Side-chain replacements in a minibinder against a Priestia peptidoglycan-binding protein

The target was a peptidoglycan-binding domain-containing protein from Priestia, possibly a single domain of the full protein. Its site combined a small nonpolar patch on a helix with neighbouring polar and charged loops.

Target sequence: MEAKAETRPTLRKGSHSSYVRDLQQSLKDVKYNTSVDGIFGTQTQNVVKEFQSDHRLSPDGIVGPLTWAALDENKVERKQFPVSTAITFGKKELGDNIVFSTDDRLRKDNNDKAYYRFVAKNKDWMDQGGSGTIGWYHIYKSGDVIEESN

Starting binder, 66 residues: QSLAAFFLRGTLREAERNMASGKADKARVARWFEKIYPHLRKALRDESDRRRLERARARVRAWAAQ

A model of the two together, with the target as the first chain:
Amino acid sequence: MEAKAETRPTLRKGSHSSYVRDLQQSLKDVKYNTSVDGIFGTQTQNVVKEFQSDHRLSPDGIVGPLTWAALDENKVERKQFPVSTAITFGKKELGDNIVFSTDDRLRKDNNDKAYYRFVAKNKDWMDQGGSGTIGWYHIYKSGDVIEESN
Amino acid sequence: QSLAAFFLRGTLREAERNMASGKADKARVARWFEKIYPHLRKALRDESDRRRLERARARVRAWAAQ
Repeated sequence: MEAKAETRPTLRKGSHSSYVRDLQQSLKDVKYNTSVDGIFGTQTQNVVKEFQSDHRLSPDGIVGPLTWAALDENKVERKQFPVSTAITFGKKELGDNIVFSTDDRLRKDNNDKAYYRFVAKNKDWMDQGGSGTIGWYHIYKSGDVIEESN
Repeated sequence: QSLAAFFLRGTLREAERNMASGKADKARVARWFEKIYPHLRKALRDESDRRRLERARARVRAWAAQ
């Protein structure tokens, strides 16, 4: 843990500071889009809740040291497991005739494993007028491609 | 007053919120607490704060084991 993590205050709706600007940039870096204006409003609160939920923390919209640690880890994990690698795993498993769409968010599962969530569509089915949707998949750094349960 | 005491208070408050919510993953919260713990233990100089940290660690571990 970096010494800088120990200086970051708890942030919540109503906070206004350069620390809020840092939070907003960190959220964008990990694909939770929000304005980077140093003002912790409803938009920022909503994306913090989304991040917390995706990372299996209480989605309370309040950013303390545990939420910061999750953000910091997610940045490192994204560098070690880029979304392009996940797409390659998906094509290997499902075939090259697959179009993938994702929000580019690296999430955590119940076993603390990081994954990307993709919708997979068959290009030939789409060309024939259908939705093309094959299903939703979780793709892991291990190369595992797991169809999402309904 | 110290940065370590400030970090301790923030950590404890967030851990308490997660434990109380019913929506947090126990193993995830405990893992994050254990990740932060050695940094706090090393940095804290006040015996009262150290005792507070050790009590919190025990609480998080007990909660996660339920």

Target P65, L66, A69 and A70 formed the patch. The loop from R56 to G64 led into it, and acidic E73 and D112 lay to one side. The binder faced this surface with its first two helices and their connecting loop.

All structures and binding outcomes here were computed, and none was tested by experiment. Each step was made from, and compared with, the best design so far, called the reference. All replacements were in the binder.

1. F7->M/R17->L/A24->I gave a large predicted loss. In the starting design, binder F7 lay against target E6 and P65, R17 formed a salt bridge with target D60, and A24 sat against target L57 and S58. Leucine could not keep that bridge, and isoleucine may have crowded the loop, but the variant could not be placed reliably, so the cause remained uncertain.

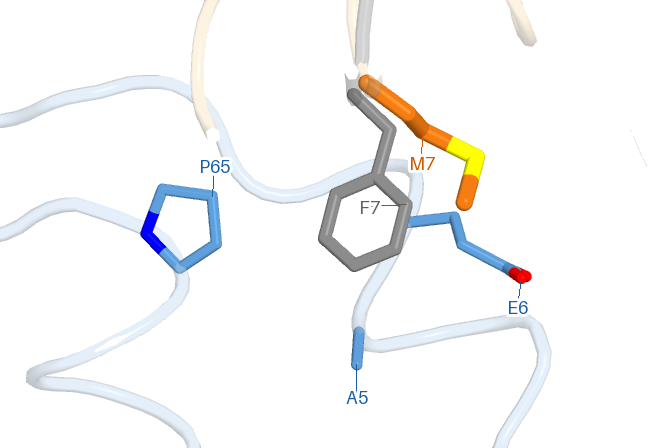
F7->M near target E6 and P65, overlaid on the earlier pose, with the old side chain gray, the new one orange and target residues blue. Each close-up shows one of several predicted models, with close polar atoms joined by dashes; the text counts only contacts that most of the models share.

2. With F6->L/S21->L/W32->F, computed binding went down sharply. Binder position 6 lost target P9, and position 21 traded a hydrogen bond to target S58 for packing against S58 and D60. The smaller ring at 32 shifted from target A70 and E73 toward P65 and L66, while binder R31 lost its salt bridge to E73. Any of these changes could have contributed.

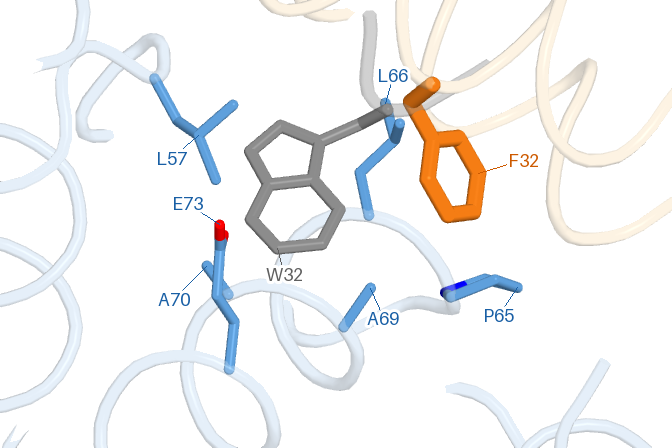
W32->F among target P65, L66, A69, A70 and E73.

3. T11->Y/W32->P/H39->E produced a predicted gain and became the reference. In the first helix, binder Y11 covered target L66 as well as P65, plausibly because a ring offers more nonpolar surface than threonine. In the second, P32 touched target L66 instead of A69, A70 and E73. Binder E39 gave up contact with target M1 and sat near the like charges of E2 and E6, so not every replacement necessarily helped.

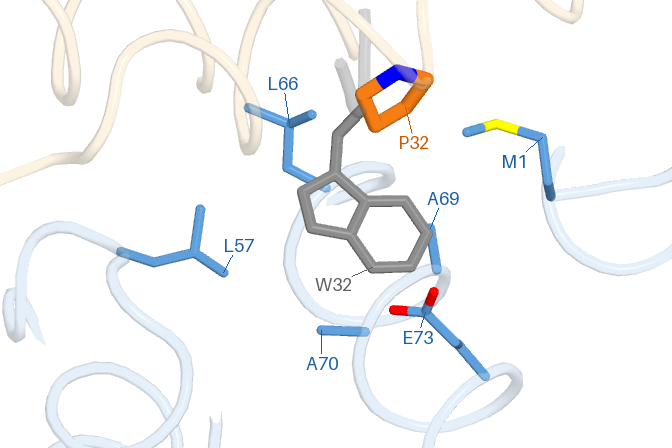
W32->P beside target L66, A69, A70 and E73.

4. Y11->T alone was expected to hurt greatly. Threonine kept target P65 but no longer reached L66, and binder V29 also lost L66. This reversal isolated the value of tyrosine in this reference and suggested that its ring worked by spanning the adjacent nonpolar side chains.

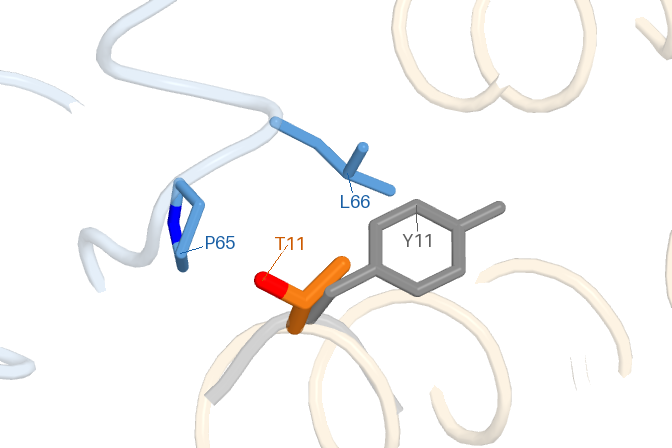
Y11->T next to target P65 and L66.

5. For Y11->T/R31->K/E39->H, the result was a predicted loss. Position 11 again lost target L66. However, binder K31 formed a salt bridge with target D112, where this reference's arginine had no lasting contact, and H39 removed a negative charge near target E2 and E6. Either change might explain why the loss was milder than in step 4.

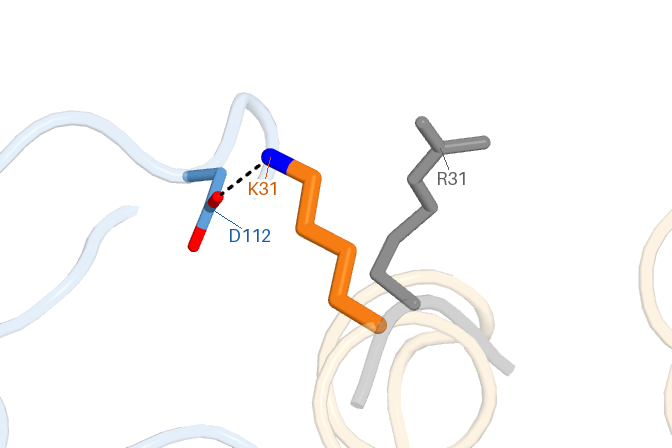
R31->K with target D112.

6. Computed binding fell steeply after F6->R/F7->Q/A24->P. Binder F6 had lain along target residues E6 to P9, F7 against target M1, E6 and P65, and A24 against target L57. Polar side chains may have replaced the aromatic packing poorly, or proline may have distorted the loop. No dependable model of the complex emerged to distinguish these possibilities.

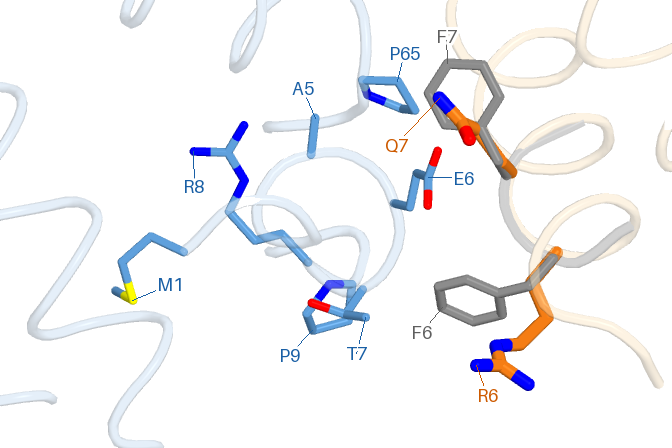
F6->R/F7->Q near target M1, E6, T7, R8, P9 and P65.

7. K23->S brought a large predicted loss. In the binder's connecting loop, lysine had rested against target P59, whereas serine only grazed R56, S58 and P59. Lysine carries a long hydrocarbon stem beneath its charge, which probably supplied packing against the proline ring that serine was too short to provide.

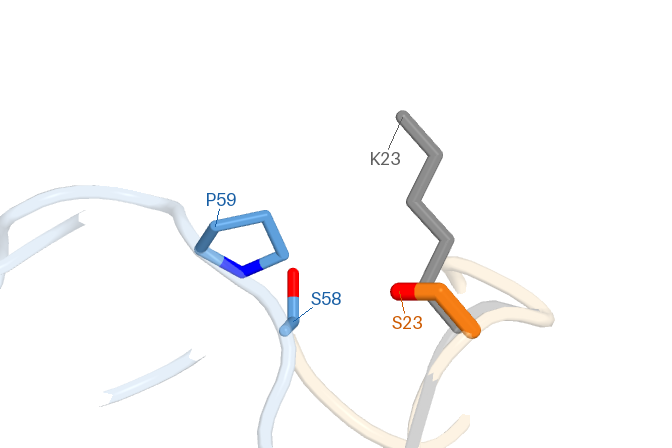
K23->S beside target S58 and P59.

8. F7->Y left computed binding about level, and the reference kept F7. Tyrosine retained target P65 while losing M1 and E6. Those contacts near the target's amino terminus appeared dispensable, at least while an aromatic ring remained beside P65.

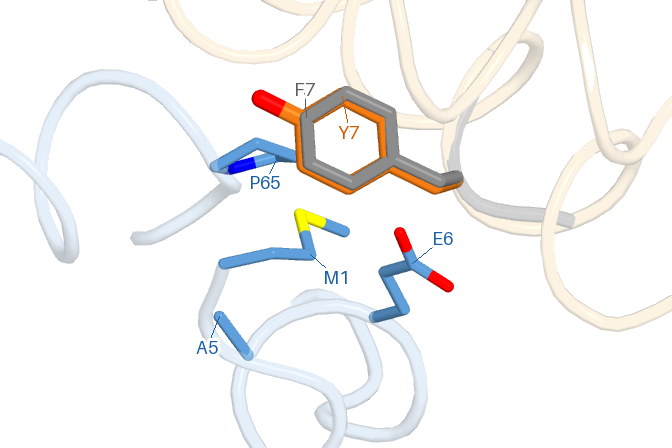
F7->Y with target M1, E6 and P65.

9. L12->I made no appreciable difference to predicted binding and was not carried forward. Neither side chain at this first-helix position touched the target consistently, so exchanging similar nonpolar residues presumably left the interface undisturbed.

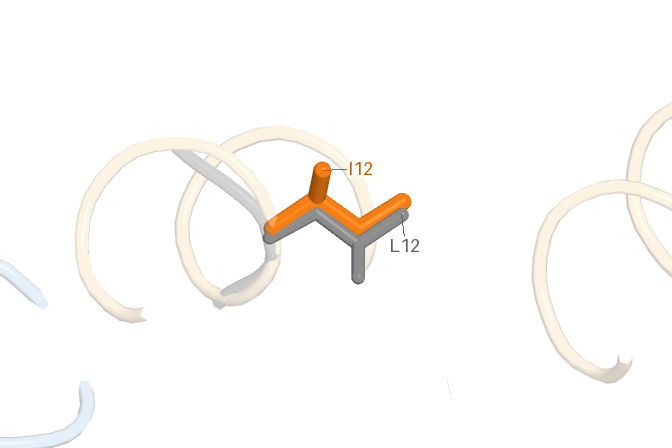
L12->I, with no target residue near enough to draw.

10. P32->Y was expected to hurt. Tyrosine left target L66 to lie against A69, A70 and E73, and it hydrogen-bonded to E73. A broader set of contacts was therefore no guarantee of improvement. Contact with L66 may have been worth more here, or the bulky ring may have fitted less comfortably between the chains.

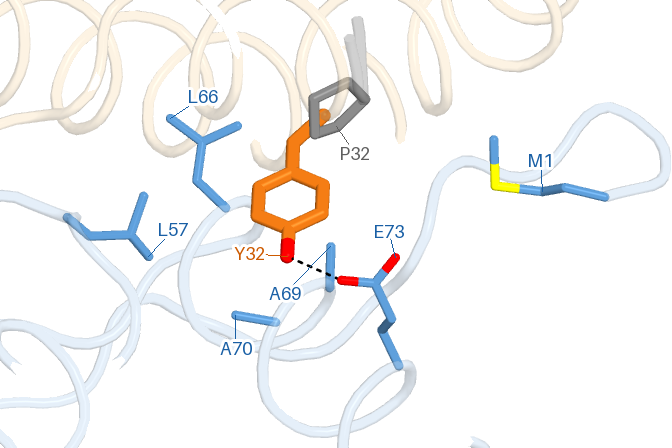
P32->Y among target L66, A69, A70 and E73.

11. A large predicted loss followed D25->P. This aspartate in the binder's loop had held target R56 through both a salt bridge and a hydrogen bond between backbones. Proline, with neither a charge nor a backbone NH, kept only packing. Despite new contacts elsewhere, binder R17, K23 and A24 lost target I62, P59 and L57, respectively, suggesting that the disturbance spread along the target loop.

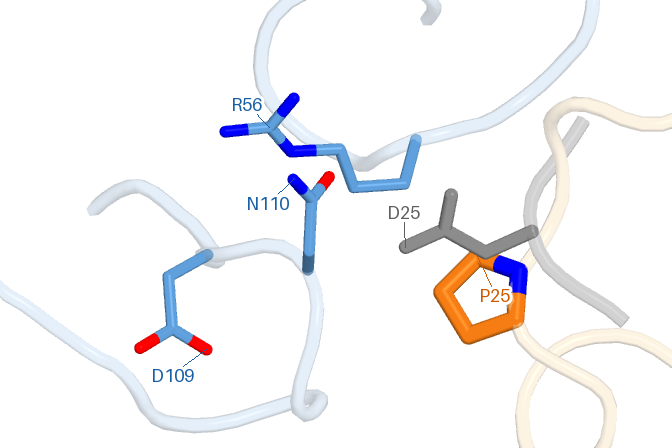
D25->P near target R56, D109 and N110.

12. With P32->I, computed binding went up, and this variant became the reference. Isoleucine kept the contact with target L66. Elsewhere, binder R28 gained a hydrogen bond to target H55, R31 settled against target D112, and I36 reached target P65, although V29 lost target L66. Removing proline from the second helix may have seated that helix better while preserving a compact nonpolar contact.

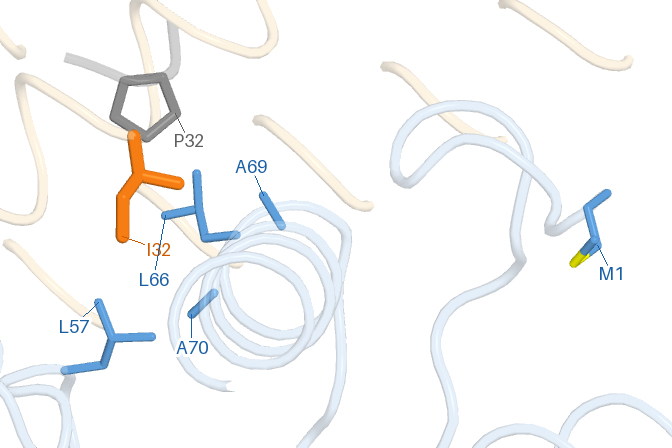
P32->I beside target L57, L66, A69 and A70.

13. A24->P/I32->L/A65->S lowered computed binding. Leucine at 32 met target L57, A69 and A70 instead of L66, recalling the shift in step 10. Binder P24 added contact with target S58, while position 65, in the third helix, made no lasting contact before or after. Losing L66 was a plausible cause, but so was stiffening the loop with proline.

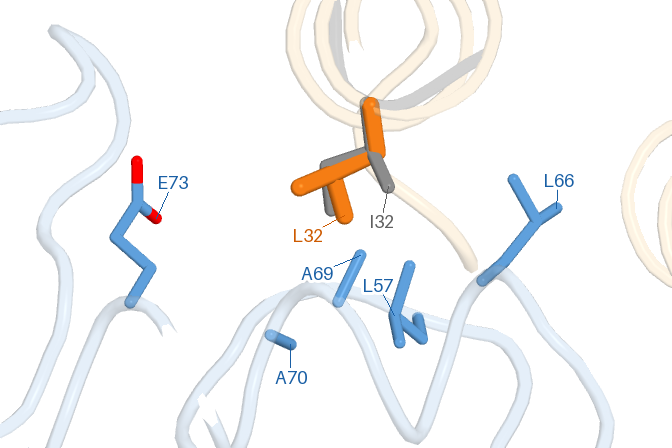
I32->L among target L57, L66, A69 and A70.

14. E14->M/R31->L/I32->L was expected to hurt severely. Binder E14 had hydrogen-bonded to the backbone of target G64, L66 and T67 and to the T67 side chain. A carboxylate suits the exposed NH groups at the start of a helix, and methionine cannot substitute for it there. Leucine at 31 also removed the charge paired with target E73 and D112. The variant had no trustworthy bound arrangement, and the effects could not be separated.

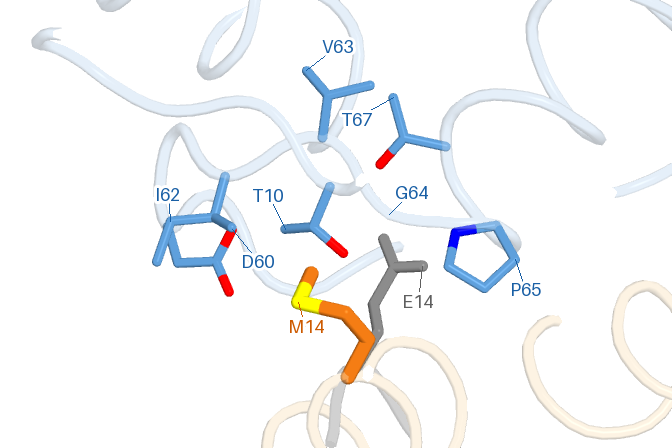
E14->M near target I62, V63, G64, P65 and T67.

15. D25->E sent computed binding far down. Glutamate preserved the backbone hydrogen bond and packing with target R56 and also touched N110, but the salt bridge disappeared. The extra methylene apparently carried the charge out of position. Together with step 11, this suggested that the site needed aspartate's particular reach as well as its charge.

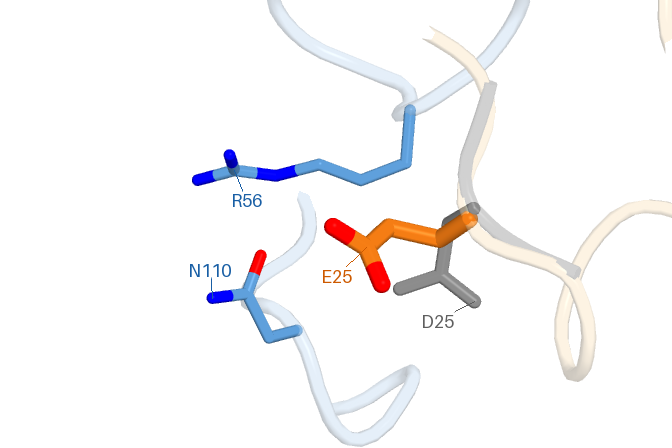
D25->E with target R56 and N110.

16. Predicted binding was essentially unchanged by R31->K, and the reference retained arginine. Lysine kept the salt bridge and packing with target D112. It lost the bridge to target E73, but also the close approach to positively charged K108. These effects may have cancelled, or pairing with D112 may have been sufficient.

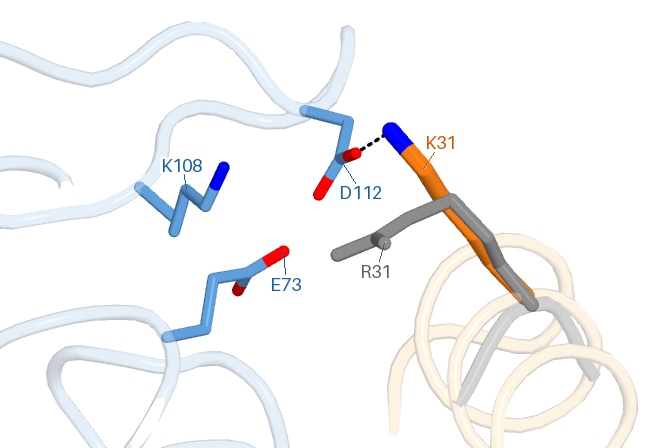
R31->K among target E73, K108 and D112.

17. N18->L/K35->R/E39->T resulted in a large predicted loss. Binder N18 had hydrogen-bonded to the backbone of target S58, which a leucine side chain cannot do. Binder K35 had only brushed target E73, and E39 had sat near the like charge of target E6. That made position 18 the likeliest cause, although it was never changed alone and the variant's placement was too uncertain to interpret.

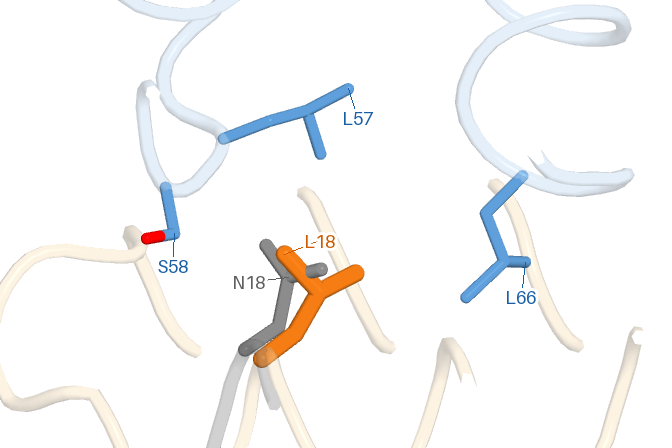
N18->L beside target L57, S58 and L66.

18. After E14->D/R17->K/I36->V, computed binding dropped substantially. The shorter D14 kept a hydrogen bond to the target L66 backbone but lost those to G64 and T67. Binder K17 preserved the salt bridge to target D60. Binder V36 touched target E6 instead of P65, L66 and A69, and Y11 also lost target L66. Each replacement conserved chemical character, yet together they seemed to leave the binder short of reach.

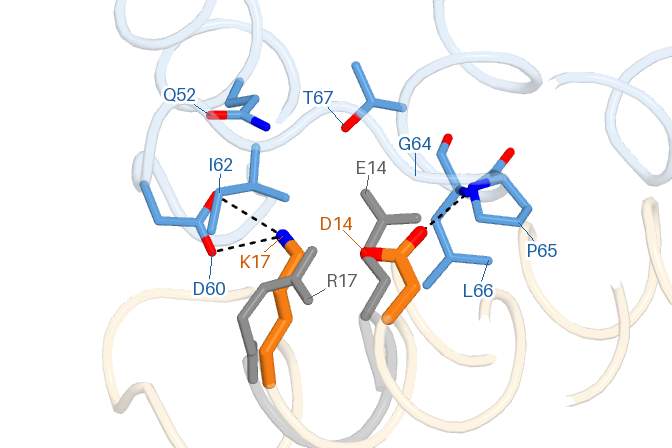
E14->D/R17->K near target D60, I62, G64, L66 and T67.

The best design overall was the variant from step 12. It differed from the start by T11->Y/W32->I/H39->E, and its predicted binding was far better, with a confidently modelled interface.

Final binder: QSLAAFFLRGYLREAERNMASGKADKARVARIFEKIYPELRKALRDESDRRRLERARARVRAWAAQ

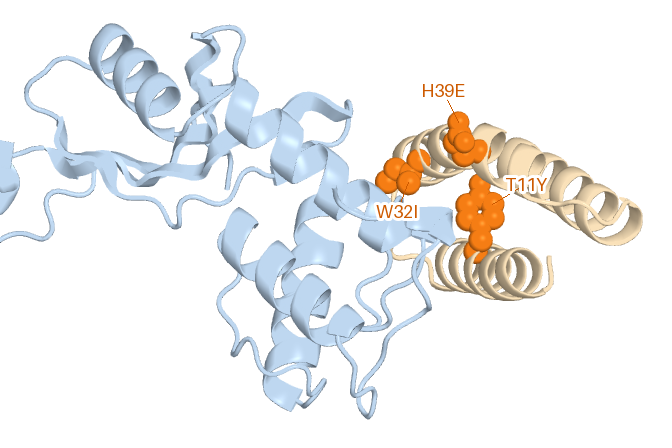
The final complex, with the target pale blue, the binder pale orange and side chains that differ from the start shown as orange spheres.

The predictions favored nonpolar cover over target P65 and L66, supplied by tyrosine at binder position 11 and isoleucines at 32 and 36. Single replacements supported Y11 and I32. Along the target loop, they favored aspartate at binder position 25 to pair with R56 and a long side chain at 23 to lie against P59.

Evidence from combined replacements was less direct. It pointed to binder E14 at the start of the target helix, N18 against the target S58 backbone, and a positive residue at 17 opposite target D60. Binder position 31 accepted arginine or lysine opposite target D112, and position 7 accepted phenylalanine or tyrosine. Binder E39 was carried along without evidence that it helped.

The predictions argued against short side chains at binder positions 11 and 23, proline or a bulky ring at 32, proline or glutamate at 25, and, more tentatively, nonpolar replacements for the polar residues at 14, 17 and 18.